# Shaping a Nanobody Against a Nif11 Family Protein

The target is a Nif11 family protein from an unclassified Sphingomonas; the sequence used here may be a single domain of it. The binding site is mostly helical, with a short loop and the chain's tail at its margins, and it mixes hydrophobic side chains with charged ones.

Target sequence: MTVQNALLFLATARRDAALRTELDAQRDDSGALCRLGRARGLEFDPGALQQAFRHEWALRALREGKGGG

The starting binder is a nanobody (VHH) of 126 residues: QVQLVESGGGLVQAGGSLRLSCAVSGRTFSSYNMGWFRQAPGKEREFVAGIFSLFGTTYVADSAKGRFTISRDNAKNSVYLQMDSLKPEDTALYYCAATRSLLGGSGVRPSNYDYWGQGTQVTVSS

Residues are numbered sequentially along each chain, not by an antibody scheme. All structures are computed, and every statement about binding is a prediction drawn from them, not a measurement.

At the outset, the nanobody's CDR2 loop lies against the target's L49, F53 and W57. CDR3 spreads from target L10 and L23 across to R60 and E64, while CDR1 meets target R27. Every mutation is made in the nanobody, and each mutant is compared with the parent, the best design up to that point.

## CDR3 and its surroundings

The first mutant combines R100->D and Y113->L. In the parent, R100 hydrogen-bonds to target R27 through a backbone contact, and Y113 only grazes target W57. The pair is predicted to weaken binding, and no reliable complex emerges. An aspartate near an arginine looks attractive, but that prospect is not enough here, and either mutation could be responsible.

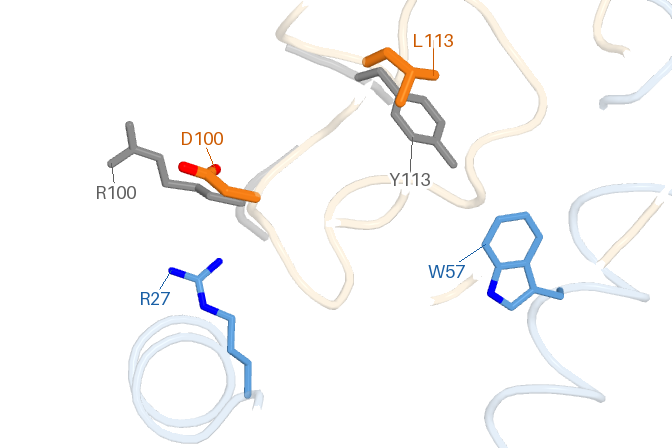
R100->D and Y113->L near target R27 and W57, with old side chains in gray, new ones in orange and target residues in blue. Only one of the repeated predictions is pictured each time, with dashes for its possible hydrogen bonds; the text follows the consensus of the predictions, so the two can differ.

S101->K lengthens a residue that makes only slight contact with target D24 and R27. The modelled interface deteriorates, and the mutant's position is uncertain. Lysine might pair with the aspartate, but it may also crowd the loop or be repelled by the arginine.

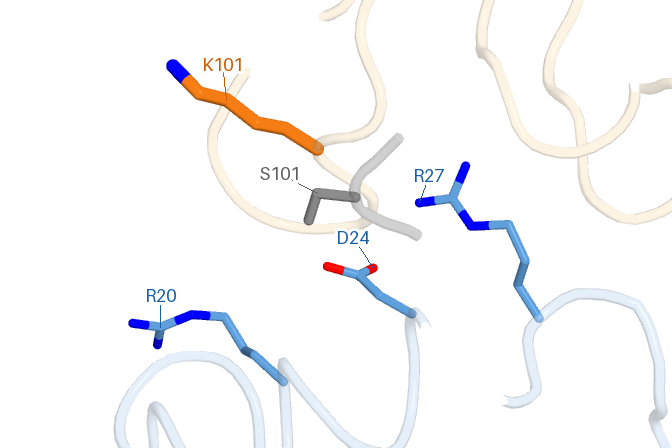
S101->K beside target R20, D24 and R27.

Next come L103->Y and S106->T. L103 rests against target L10, A13, R14 and L23, while S106 leans on target R60 and makes a backbone hydrogen bond with target W57. This mutant is predicted to strengthen binding and becomes the parent. Y103 lies among target R14, R20, E56 and R60, hydrogen-bonding to E56 and, through a backbone contact, to R60. T106 keeps the bond to W57, touches target F53 and W57, and hydrogen-bonds to R60. Elsewhere, nanobody F47 reaches W57, and nanobody R109 loses a salt bridge to target E64. A ring with a polar tip plausibly suits this charged patch, although the two mutations share the credit.

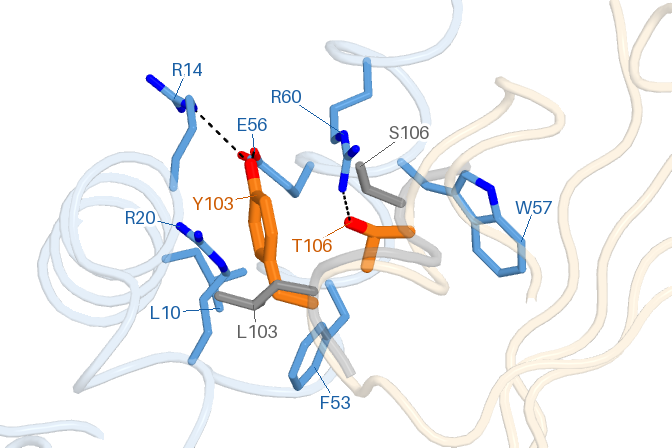
L103->Y and S106->T among target L10, R14, R20, F53, E56, W57 and R60.

T58->W, in CDR2, is paired with R109->K. T58 just brushes target W57, and R109 lies against target E64. Predicted binding is essentially unchanged, so the parent stays. W58 only skims target R54 and W57, K109 keeps the E64 contact, and nanobody R100 no longer sits close to the like charge of target R27. The large ring apparently finds little surface to cover.

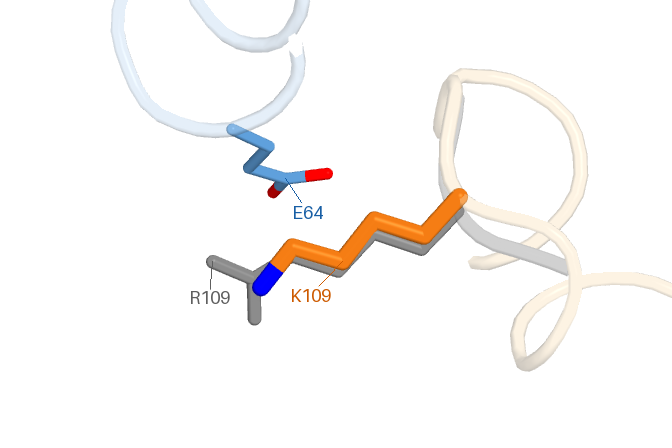
R109->K next to target E64.

## CDR2 and the helix bearing target W57

One mutant carries F52->Y, T57->H, Y59->W and Y113->L together. F52 contacts target F53 and W57, T57 contacts target R54, and Y59 covers target W57, A58 and A61; Y113 is peripheral. The modelled interface deteriorates sharply, leaving no dependable binding position. Enlarging three CDR2 side chains may overfill the space along the helix, but Y113->L, now seen in two losing mutants, is also a suspect.

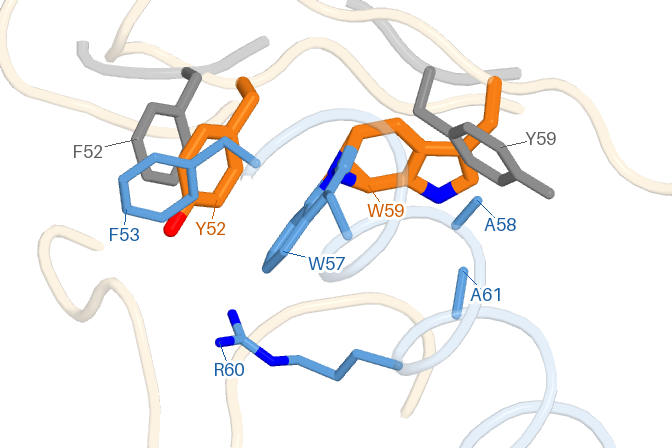
Y59->W and F52->Y facing target F53, W57, A58, R60 and A61.

F52->E, on its own, puts an acid in place of the ring that touches target F53 and W57. Binding is predicted to stay about level, and the parent is retained. E52 contacts W57 but not F53, and nanobody L54 gains contact with target S30. Despite its aromatic neighbours, position 52 does not seem to need a ring.

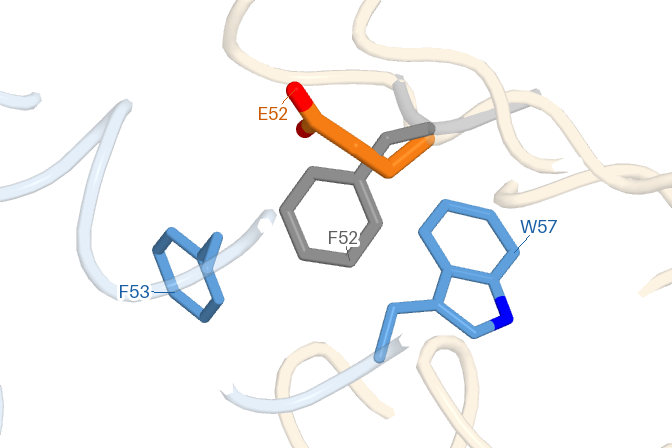
F52->E against target F53 and W57.

F55->V shrinks a side chain that spans target S30, P46, L49, Q50 and F53. This is predicted to weaken binding greatly, and the nanobody cannot be placed with confidence. Valine is still hydrophobic, so the likely problem is size and shape: it cannot cover the surface that the ring does.

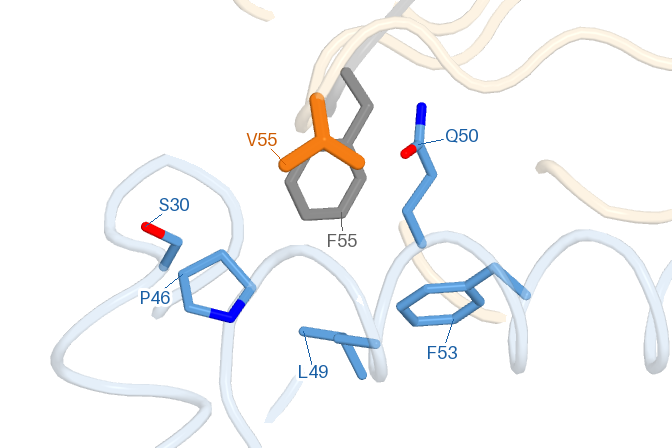
F55->V among target S30, P46, L49, Q50 and F53.

Y59->W returns, now with L102->A in CDR3. Y59 lies over target W57, A58 and A61, and L102 nestles among target L23, R27, L33 and F53, with a backbone hydrogen bond to target D24. The modelled interface deteriorates. W59 keeps the tyrosine's contacts and adds target R54, whereas A102 retains only L23 and the backbone bond. The leucine's lost packing is the more visible cost, though neither mutation is tested alone.

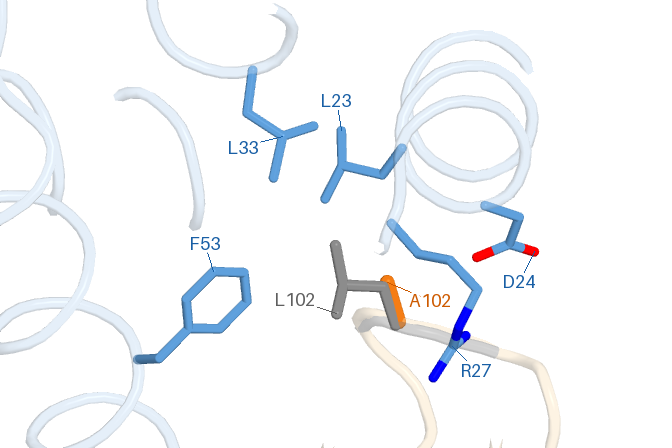
L102->A near target L23, D24, R27, L33 and F53.

## CDR3 around target R60 and E64

R109->K now appears by itself, at the residue that rests on target E64. Predicted binding holds steady, and the mutation is not kept. Lysine makes the same contact with the same charge, which suggests that arginine's particular shape matters little here.

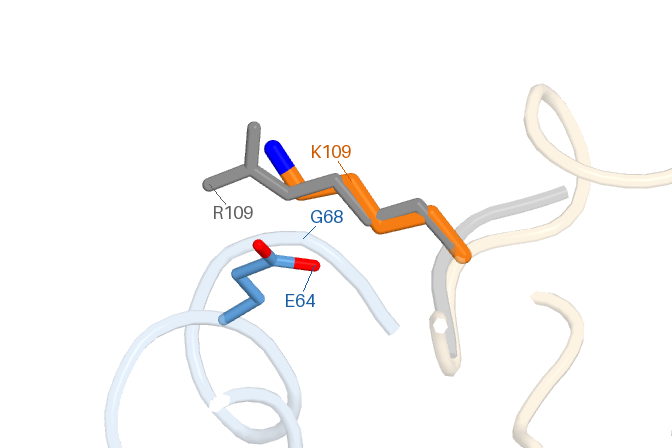
R109->K beside target E64 and G68.

G107->L adds a side chain where glycine passes lightly by target W57, R60 and E64. The modelled interface deteriorates severely, with no trustworthy arrangement of the two proteins. There may be no room for leucine, or the loop may need a backbone conformation that glycine adopts most easily.

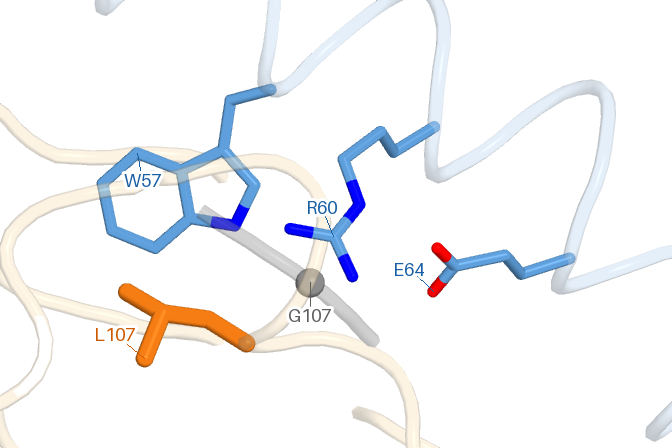
G107->L, laid onto the parent's pose, with target W57, R60 and E64.

Y103->E replaces the tyrosine that sits among target R14, R20, E56 and R60 and hydrogen-bonds to the last two. The mutation is predicted to weaken binding substantially, and no convincing complex forms in the model. The nearby arginines might seem to invite an acid, but glutamate gives up the ring's broad surface and could be repelled by E56. Since the earlier leucine also supports a complex, uncharged bulk appears to matter here.

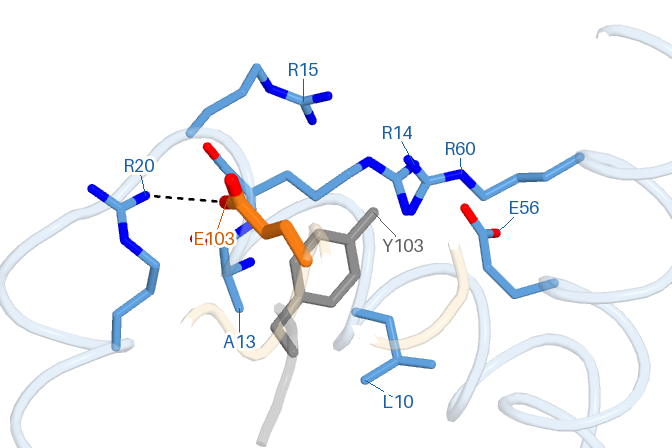
Y103->E surrounded by target L10, A13, R14, R15, R20, E56 and R60.

## The three loops, from target D24 to E64

F52->Q exchanges the CDR2 ring touching target F53 and W57 for a neutral amide. The modelled interface improves markedly, and this mutant becomes the parent. Q52 keeps contact with F53 but leaves W57. CDR3 adjusts too: G107 gains a backbone hydrogen bond with W57, while T106 trades its earlier bonds to W57 and target R60 for a backbone bond with R60. Nanobody L102 loses contact with target L23.

A slimmer side chain may let CDR3 settle differently around W57. Glutamate is similar in size yet gives no predicted gain, perhaps because its charge is costly beside aromatic rings. The contacts alone do not explain so large an effect.

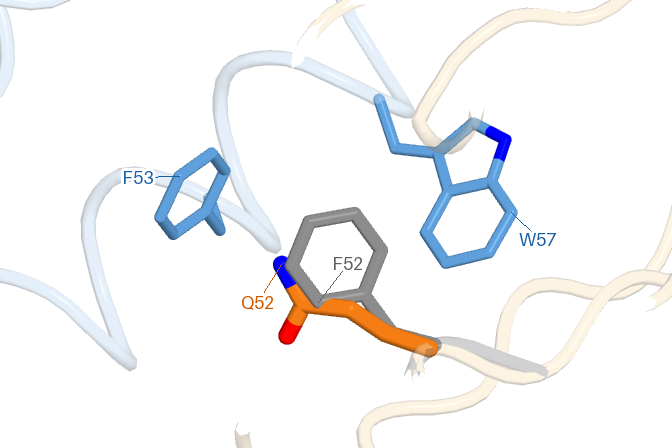
F52->Q next to target F53 and W57.

The next mutant combines Y59->I, L102->F, G105->E and T106->N. Y59 covers target W57, A58 and A61, and L102 meets target D24, R27, L33 and F53. G105 grazes W57, while T106 touches F53 and W57 and bonds to target R60. Binding is predicted to weaken drastically, and the model finds no secure placement. With so much of the central interface altered at once, no single cause can be assigned.

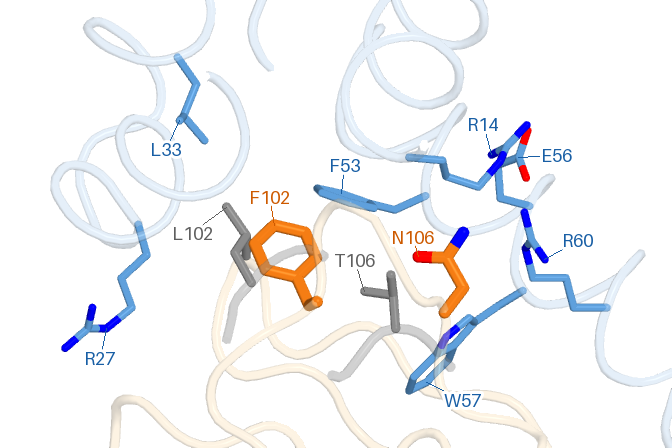
L102->F and T106->N with target R14, R27, L33, F53, E56, W57 and R60.

In CDR1, S31->N changes a serine that now hydrogen-bonds to target D28. The modelled interface neither improves nor deteriorates appreciably, and serine stays. N31 lacks the bond and only brushes target R27 and D28, so this contact probably contributes little.

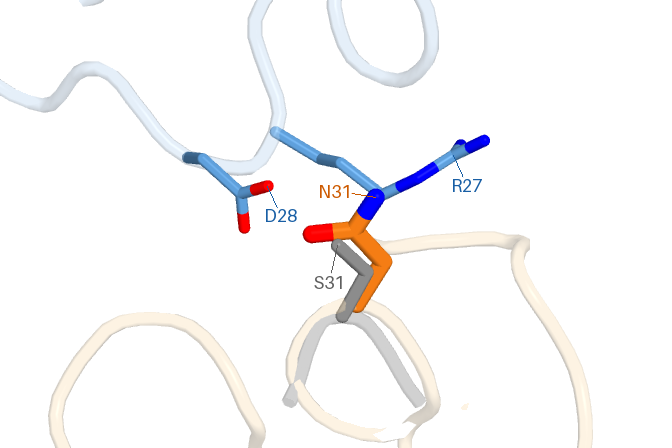
S31->N beside target R27 and D28.

R109->W removes an arginine that, in the current parent, both touches target E64 and again forms a salt bridge with it. The mutation is predicted to weaken binding. W109 still touches E64 but cannot pair with its charge. That loss may contribute, as may the difficulty of fitting a large, rigid ring at the edge of the site.

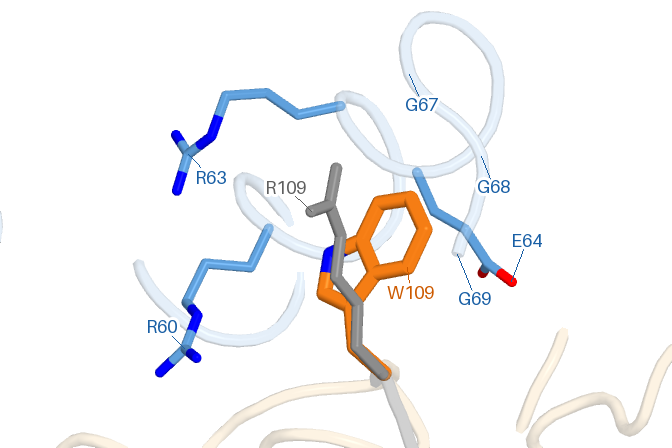
R109->W near target R60, R63, E64, G67, G68 and G69.

L102->I comes with G107->Q. L102 contacts target R27, L33 and F53, and the two positions make backbone hydrogen bonds with target D24 and W57, respectively. Here the modelled interface deteriorates. I102 swaps L33 for target L23, while Q107 loses the bond to W57 and makes only glancing contacts. Nanobody Y103 and T106 both lose their backbone bonds with target R60, although nanobody T57 gains a hydrogen bond to target Q50. As with leucine, a side chain at 107 may disturb the loop, but the isoleucine could share the blame.

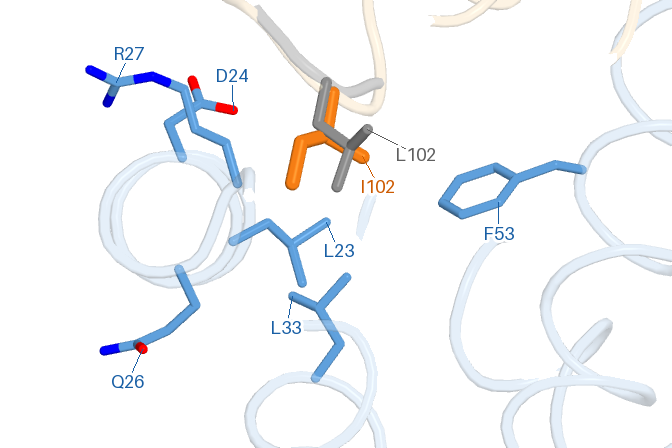
L102->I among target L23, D24, Q26, R27, L33 and F53.

## CDR2 and CDR3 along the target's helical face

L54->F and Y59->H alter two CDR2 residues, the first touching target D28 and S30, the second target W57, A58 and A61. Together they are predicted to weaken binding considerably. Both new side chains keep the same partners, so the contacts do not explain the result. Phenylalanine may fit poorly against the polar patch, or histidine may cover the helix less well.

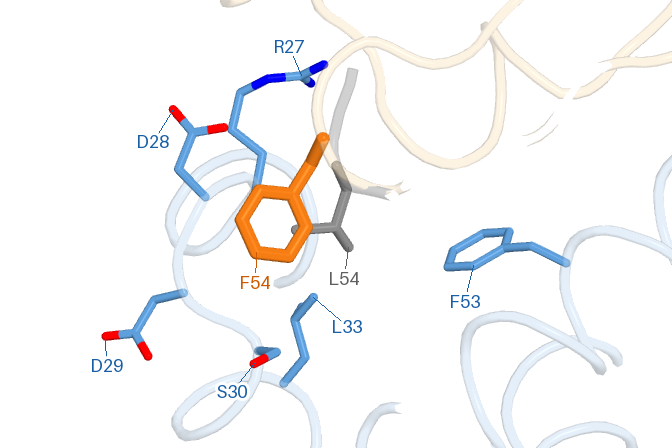
L54->F near target R27, D28, D29, S30, L33 and F53.

F55->K is combined with Y59->G. F55 sits against target S30, L49, Q50 and F53, and Y59 against target W57, A58 and A61. The modelled interface deteriorates steeply. K55 merely skims S30 and Q50, and G59 hardly reaches W57. Nanobody L54, G107 and N112 also lose interactions, while nanobody T57 and S101 gain hydrogen bonds to target Q50 and D24. These polar gains apparently cannot replace the packing of two aromatic rings.

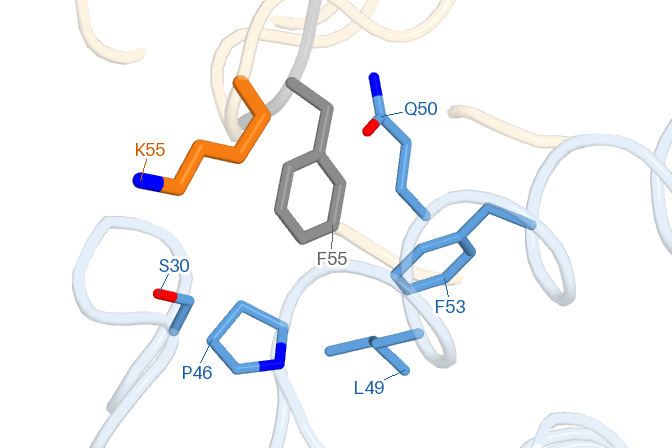
F55->K facing target S30, P46, L49, Q50 and F53.

Another mutant brings together T57->V, G104->A, R109->L and N112->D. T57 contacts target R54, G104 grazes target R60, R109 forms its salt bridge with target E64, and N112 hydrogen-bonds to R60. The combination is predicted to strengthen binding and becomes the parent. V57 adds contact with target W57, D112 forms a salt bridge with R60, A104 remains marginal, and L109 touches E64 without a charge pair. Elsewhere, nanobody E46 reaches target G69, nanobody T106 regains its backbone bond with W57, and nanobody L102 loses contact with target R27.

The added nonpolar contact and new charge pair are plausible contributors, though neither is isolated. The result also suggests that the E64 salt bridge is dispensable, and that tryptophan's cost at 109 may owe something to its bulk.

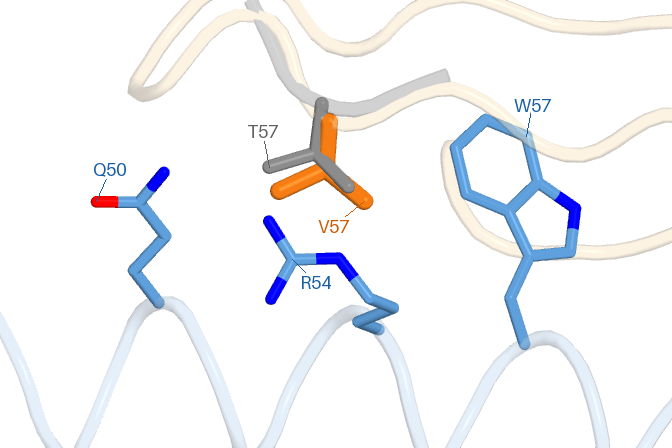
T57->V beside target Q50, R54 and W57.

## The assembled interface

The best design overall carries F52->Q, T57->V, L103->Y, G104->A, S106->T, R109->L and N112->D. Its interface is modelled with confidence, and it is predicted to bind far more strongly than the starting nanobody.

Final sequence: QVQLVESGGGLVQAGGSLRLSCAVSGRTFSSYNMGWFRQAPGKEREFVAGIQSLFGVTYVADSAKGRFTISRDNAKNSVYLQMDSLKPEDTALYYCAATRSLYAGTGVLPSDYDYWGQGTQVTVSS

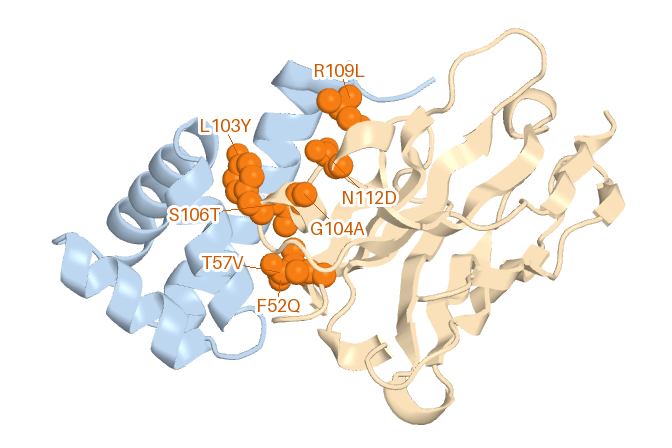
The whole final complex, with the target in pale blue, the nanobody in pale orange and side chains that differ from the start as orange spheres.

## What this target wants from a binder

The predictions favor broad coverage of the helical face around target F53 and W57, with polar partners for target E56 and R60. On the nanobody, the clearest preferences come from single mutations: a large hydrophobic ring at 55, neutral glutamine at 52, tyrosine over glutamate at 103, and glycine at 107. Serine is preferred to lysine at 101.

Evidence from combined mutations is less direct. It favors keeping leucine at 54 and 102 and tyrosine at 59, with valine at 57, threonine at 106 and an aspartate at 112 to pair with target R60. Positions 31 and 58 appear tolerant, and 109 accepts arginine, lysine or, in combination, leucine.

The predictions argue against shrinking the side chain at 55, adding bulk at 107, placing tryptophan at 109, or introducing a charge merely because an opposite one lies nearby. Against this target, a charge pair looks most promising when the surrounding packing and the shape of CDR3 are preserved.